# Designing a minibinder for an antibiotic biosynthesis monooxygenase

The target was an antibiotic biosynthesis monooxygenase from Streptosporangiaceae.

Target sequence: MHAVIGIWTVDPAWHDEQRRLLREEIIPLVTRQPGFLTGYWMHDPESGRSHTTAIFGDRESADVFKALVESGTRQAARVGLVSTVLTTVEIVAHAGRQRDDDEGEGKADTPVPVD

Starting binder: SKEIKEAIEEAKRMLSEEEDEDFAEDGEEMLEEIEALAKALEEAEEEDEVLENAILFLLYFLLFFIKLAKKRRN

All structures and effects on binding were computed, and none was tested experimentally.

## The hydrophobic face and its borders

Trial 1 changed binder Asp26 to Glu, Phe64 to Thr and Arg72 to Met. The variant was predicted to bind tighter than the starting design and became the template, the base for further edits. On helix 3, Thr64 still touched target Leu21 and Ile26, though no longer Leu81. Met72 gave up a salt bridge to target Asp11 but stayed against Trp14 and Val79. On helix 2, Glu26 kept the bridge to target Arg78, lost that to Arg74 and gained a backbone hydrogen bond with Gln75. No edit could be credited alone.

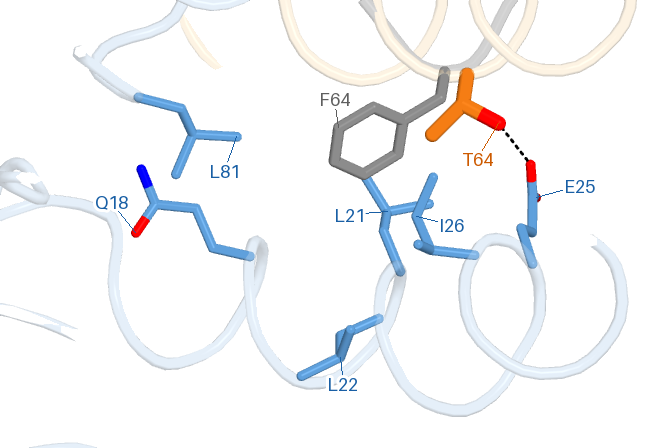
Binder Phe64 (old, gray) to Thr (new, orange), with target Leu21, Glu25, Ile26 and Leu81 in blue. Dashes in these pictures mark polar contacts in a single prediction; the text follows the consensus of the predictions, so the two can differ.

Trial 2 changed binder Phe23 to Val, Leu58 to Gly and Tyr60 to Ile. With these in place, modelled engagement of the target was far worse than the template's. Val23 let go of target Gln75 and Arg78, and Gly58 of target Leu68. Ile60 kept target Leu29 and added Glu25, but the binder shifted position. Smaller side chains probably removed support, and glycine may also have destabilized helix 3.

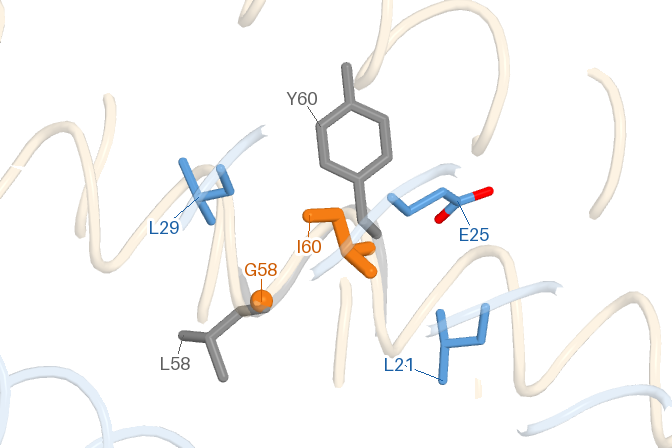
Binder Tyr60 to Ile and Leu58 to Gly, with target Leu21, Glu25 and Leu29 and the old binder overlaid on the new pose.

Trial 3 changed binder Phe57 to Met, Leu68 to Glu and Ala69 to Gln. In this variant, the predicted association was far weaker than in the template. Phe57 had lain against target Leu29, Gln33, Phe65 and Leu68, of which methionine retained only Leu68. Binder Glu68 left target Leu21 and Val79 and brought its negative charge near Glu17, while Gln69 made no lasting contact. Lost hydrophobic packing and repulsion were both plausible causes.

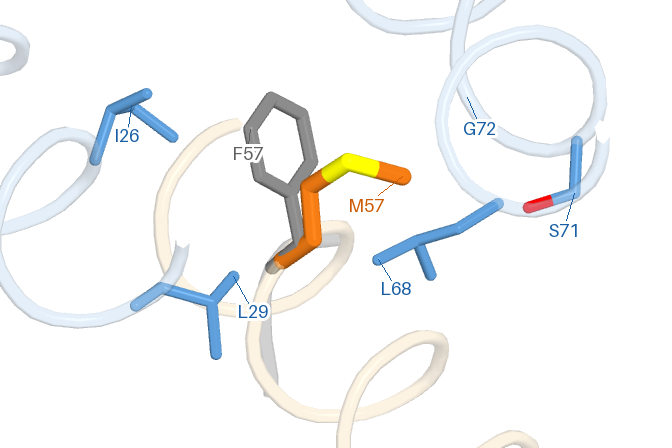
Binder Phe57 to Met near target Leu29 and Leu68, with the old binder overlaid on the new pose.

Trial 4 changed binder Asp22 to Glu, Gly27 to Ser and Thr64 back to Phe. Given these edits, the binder's hold was expected to loosen greatly. Glu22 and Ser27 lost faint contacts with target Arg78 and Gln75, respectively, while Phe64 additionally reached target Gln18. Binder Phe23 and Glu26 also disengaged from target Arg78, suggesting a disturbance of helix 2 that a new bridge from binder Glu29 did not offset.

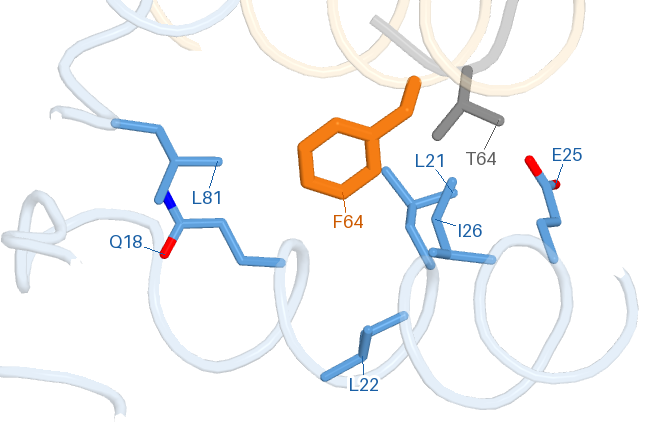
Binder Thr64 to Phe beside target Gln18, Leu21 and Ile26.

## The middle and start of helix 3

Trial 5 changed binder Glu26 to Gln, Phe61 to Tyr and Phe65 to Glu. Against the template, predicted binding was much weaker. Gln26 replaced the salt bridge to target Arg78 with a hydrogen bond. Tyr61 kept target Gly72 but lost Ile26, Leu29 and Val69. Glu65 hydrogen-bonded to the backbone of target Ala76 but gave up packing there and on Val79. The added polar groups probably suited this nonpolar surface poorly.

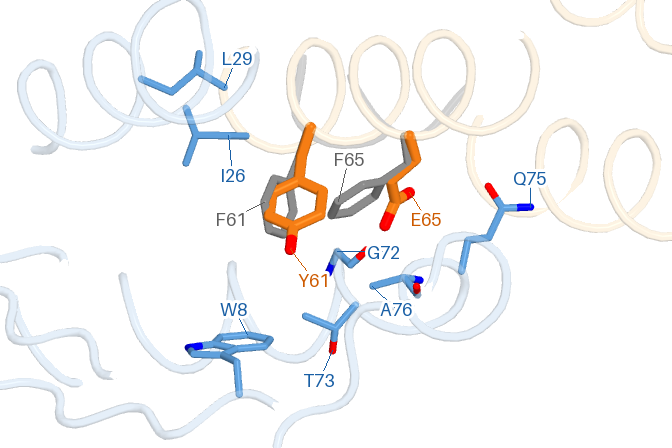
Binder Phe61 to Tyr and Phe65 to Glu, with target Ile26, Gly72, Gln75 and Ala76.

Trial 6 changed binder Val50 to Ala, Asn53 to Gln and Phe61 to Leu. With these edits, the target was predicted to be engaged better, and the variant became the new template. The longer Gln53 added a hydrogen bond to target Arg32 while staying by Gln33 and Pro34, and Ala50 grazed that proline. Leu61 only brushed target Ile26, Leu29 and Gly72, but binder Phe57 gained target Val30, and binder Glu29 bridged to target Arg74. Leucine may have let its neighbours settle closer, although its effect was not isolated.

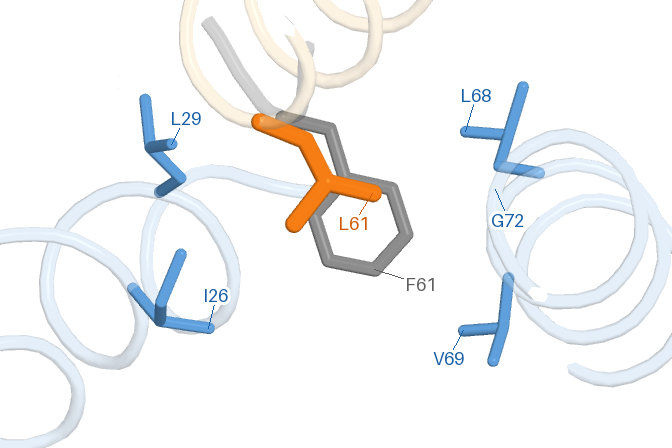
Binder Phe61 to Leu among target Ile26, Leu29, Val69 and Gly72.

## Around target Trp14 and Arg78

Trial 7 changed binder Asp22 to Glu, Thr64 to Phe and Met72 to Ala. Here the computed association was weaker than in the new template. Glu22 preserved the bridge to target Arg78. Phe64 gained target Gln18 and Leu81 but lost threonine's hydrogen bond to Glu25, and Ala72 touched target Trp14 without reaching Val79. The ring's extra packing apparently did not repay these losses.

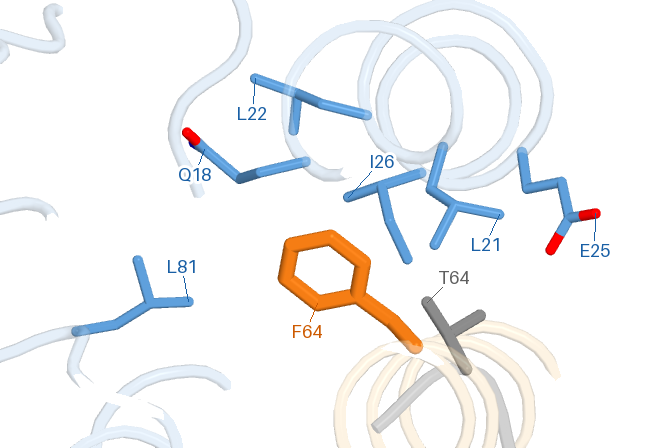
Binder Thr64 to Phe, with target Gln18, Glu25 and Leu81.

Trial 8 changed binder Asp22 to Glu, Gly27 to Ser and Met72 to Ala. With this set present, the hold was expected to loosen sharply. Ala72 again fell short of target Val79, but Glu22 still bridged to target Arg78, and Ser27 grazed target Gln75 as glycine had. The contacts did not explain so large a decline.

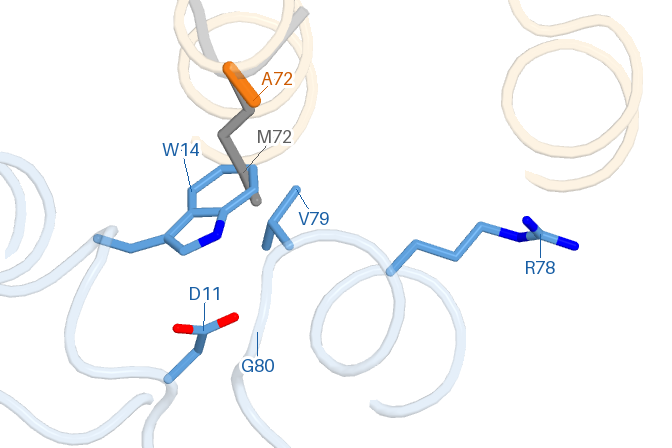
Binder Met72 to Ala near target Trp14 and Val79.

Trial 9 changed binder Glu32 to Ala, Glu52 to Lys and Met72 to Ala. The variant was predicted to bind more weakly than the template. Binder positions 32 and 52 had no stable target contact before or after. Losing methionine's reach to target Val79 was therefore the likeliest cause, although the altered charge could have contributed.

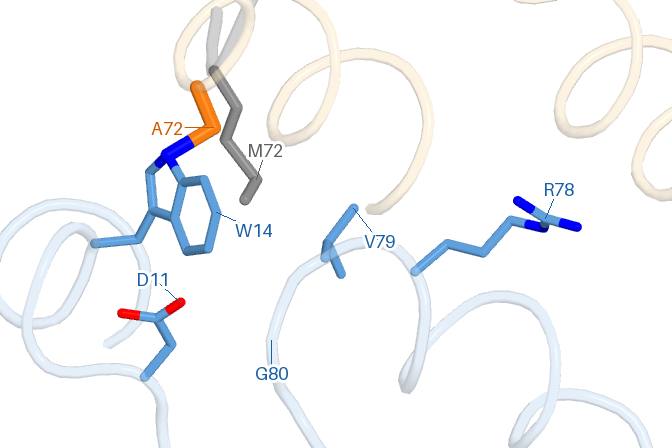
Binder Met72 to Ala, with target Asp11, Trp14 and Val79.

Trial 10 changed binder Glu26 to Asp, Ile66 to Val and Met72 to Ala. With these in place, modelled engagement was far worse than the template's. Asp26 bridged to target Arg74 as well as Arg78, and position 66 remained off the interface. Ala72 once more lost target Val79, but the size of the decline had no clear explanation.

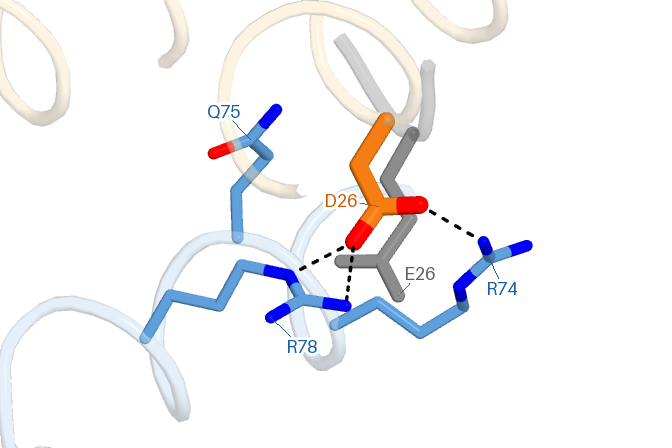
Binder Glu26 to Asp beside target Arg74, Gln75 and Arg78.

## Along the target helix bearing Ser71

Trial 11 changed binder Leu58 to Ser, Thr64 to Met and Phe65 to Leu. In this variant, the predicted association was much weaker than in the template. Ser58 only skimmed target Leu68, where leucine had packed. Met64 lacked the hydrogen bond to target Glu25, and Leu65 no longer reached target Val79. These losses along helix 3 may have added up.

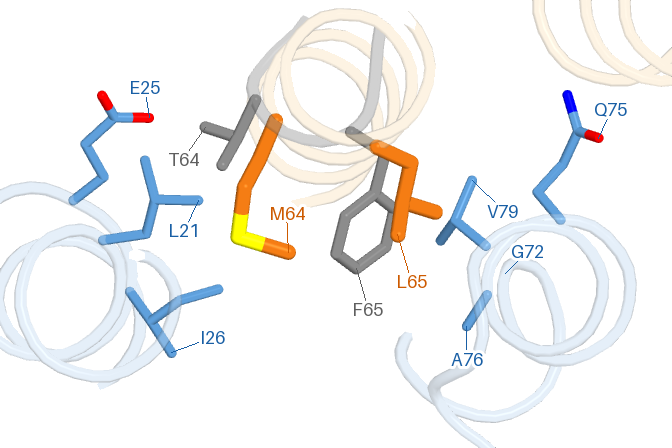
Binder Phe65 to Leu and Thr64 to Met, with target Leu21, Glu25, Ala76 and Val79.

Trial 12 changed binder Glu26 to Asp, Met30 to Trp and Met72 to Lys. Given these edits, the hold was expected to stay about the same, and the template was retained. Asp26 kept the bridge to target Arg78. Trp30 extended packing from target Gly72 to Ser71 and Gln75, hydrogen-bonding to the serine. Lys72 bridged to target Asp11 and preserved Trp14 and Val79, suggesting that its long carbon chain could stand in for methionine. Binder Lys71, however, lost its bridge to target Glu17.

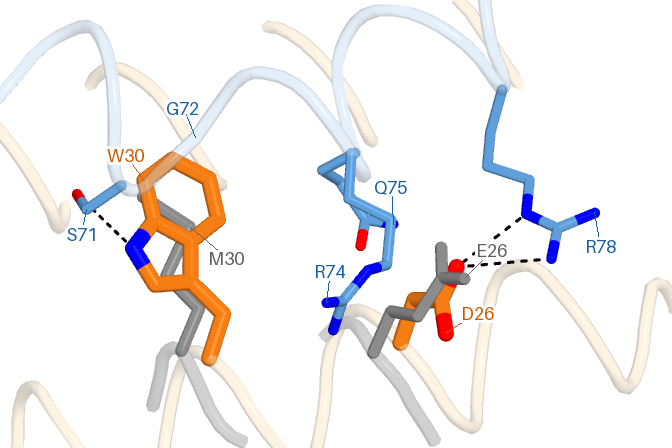
Binder Met30 to Trp and Glu26 to Asp, with target Ser71, Gly72, Gln75 and Arg78.

## The Leu29 pocket and the charged edges

Trial 13 changed binder Phe57 to Asn, Leu62 to Asn and Met72 to Asp. Predicted binding was far weaker than the template's. The binder could not be placed reliably, so its new contacts were unknown. Previously, Phe57 had nestled among target Leu29, Val30, Gln33, Phe65 and Leu68, with Leu62 on target Gln75 and Met72 on target Trp14 and Val79. Short polar side chains presumably could not replace that packing.

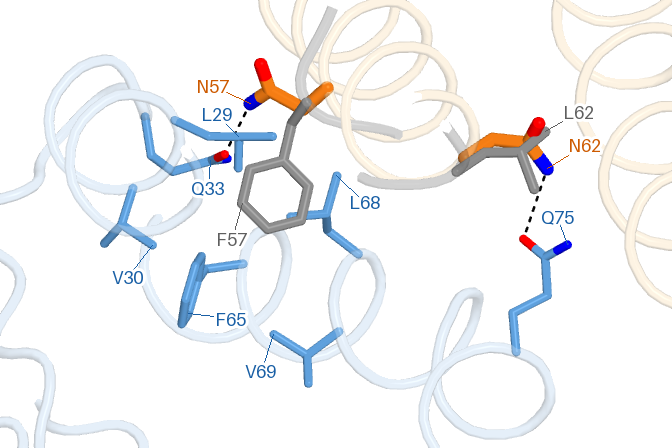
Binder Phe57 to Asn and Leu62 to Asn, with target Leu29, Phe65, Leu68 and Gln75.

Trial 14 changed binder Glu26 to Ala, Phe57 to Val and Leu62 to Phe. With these edits, computed engagement was far worse, and no dependable binding arrangement emerged. Alanine could not form the bridge to target Arg78. Valine was probably too small for the pocket beside target Leu29, and Phe62 may have crowded target Gln75.

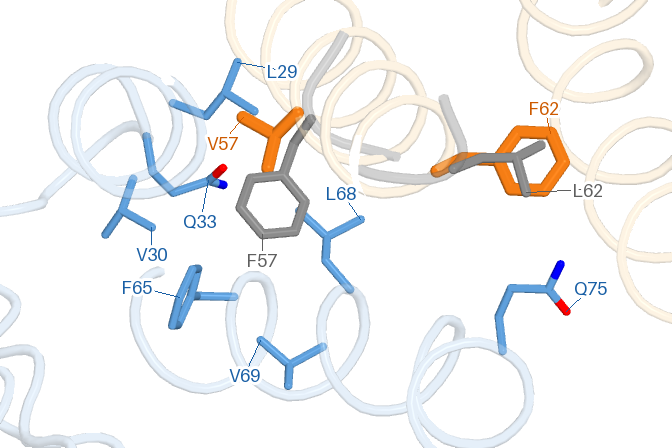
Binder Phe57 to Val and Leu62 to Phe, with target Leu29, Val30, Phe65 and Gln75.

Trial 15 changed binder Glu26 to Arg, Glu29 to Leu and Leu68 to Tyr. The modelled association was far weaker than in the template. Arg26 turned a salt bridge with target Arg78 into a meeting of positive charges, and Leu29 lost the bridge to target Arg74. Tyr68 kept leucine's contacts and added a hydrogen bond to target Gln18, so the lost acids seemed the likelier cause.

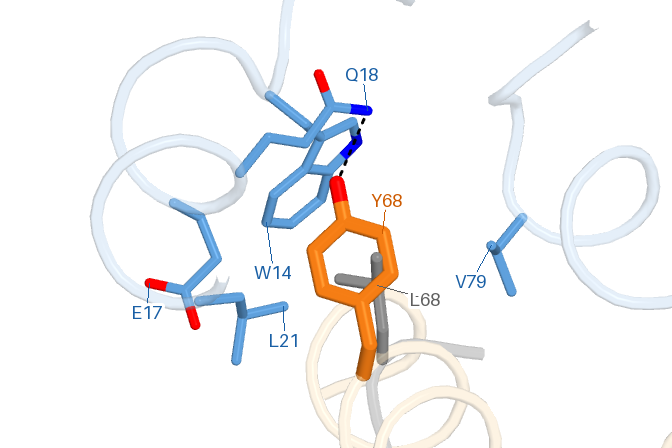
Binder Leu68 to Tyr among target Glu17, Gln18, Leu21 and Val79.

Trial 16 changed binder Met30 to Glu, Phe57 to Leu and Leu68 to Ile. With this set present, the hold was expected to loosen greatly. The complex was too uncertain to assign contacts. Glu30 put a charge where methionine had covered target Gly72, Leu57 removed the pocket's ring, and Ile68 altered the shape that had met target Leu21 and Val79. Any of these could have contributed.

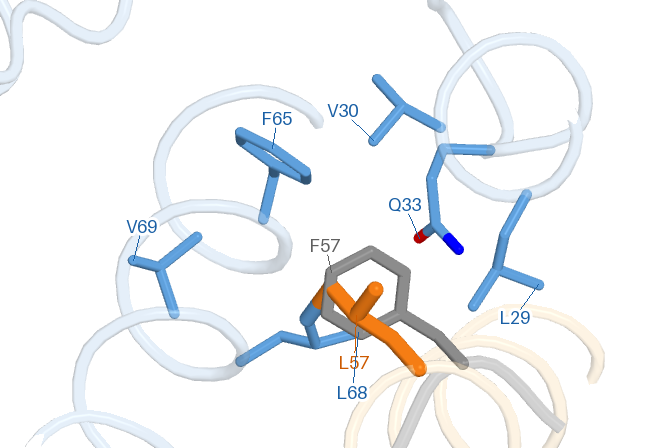
Binder Phe57 to Leu, with target Leu29, Val30, Phe65 and Leu68.

## What the target wanted from a binder

The best design came from trial 6 and was predicted to bind far better than the start. It carried Glu26, Thr64 and Met72 from trial 1, plus Ala50, Gln53 and Leu61.

Final binder: SKEIKEAIEEAKRMLSEEEDEDFAEEGEEMLEEIEALAKALEEAEEEDEALEQAILFLLYLLLTFIKLAKKMRN

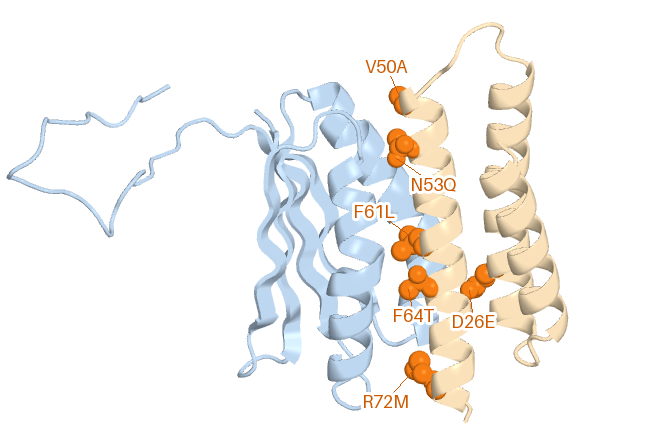
The final complex, with the target pale blue, the binder pale orange and side chains differing from the start as orange spheres.

Because edits came in groups, preferences at single positions remained inferences. On binder helix 3, the predictions favored a hydrophobic face: aromatic Phe57 in the pocket by target Leu29, Leu58 against target Leu68, and binder Phe65 and Leu68 against target Val79. Bulk was not always preferred, since leucine suited position 61 and the small, hydrogen-bonding threonine suited 64. At the ends of that face, they favored glutamine at 53 and a side chain at 72 long enough to span target Trp14 and Val79. On helix 2, they favored Phe23, Gly27 and acids at 26 and 29, facing target Arg78 and Arg74.

The predictions disfavored binders that replaced Phe57, shrank Leu58, put alanine at 72, introduced acids into the hydrophobic face or removed the negative charge at 26.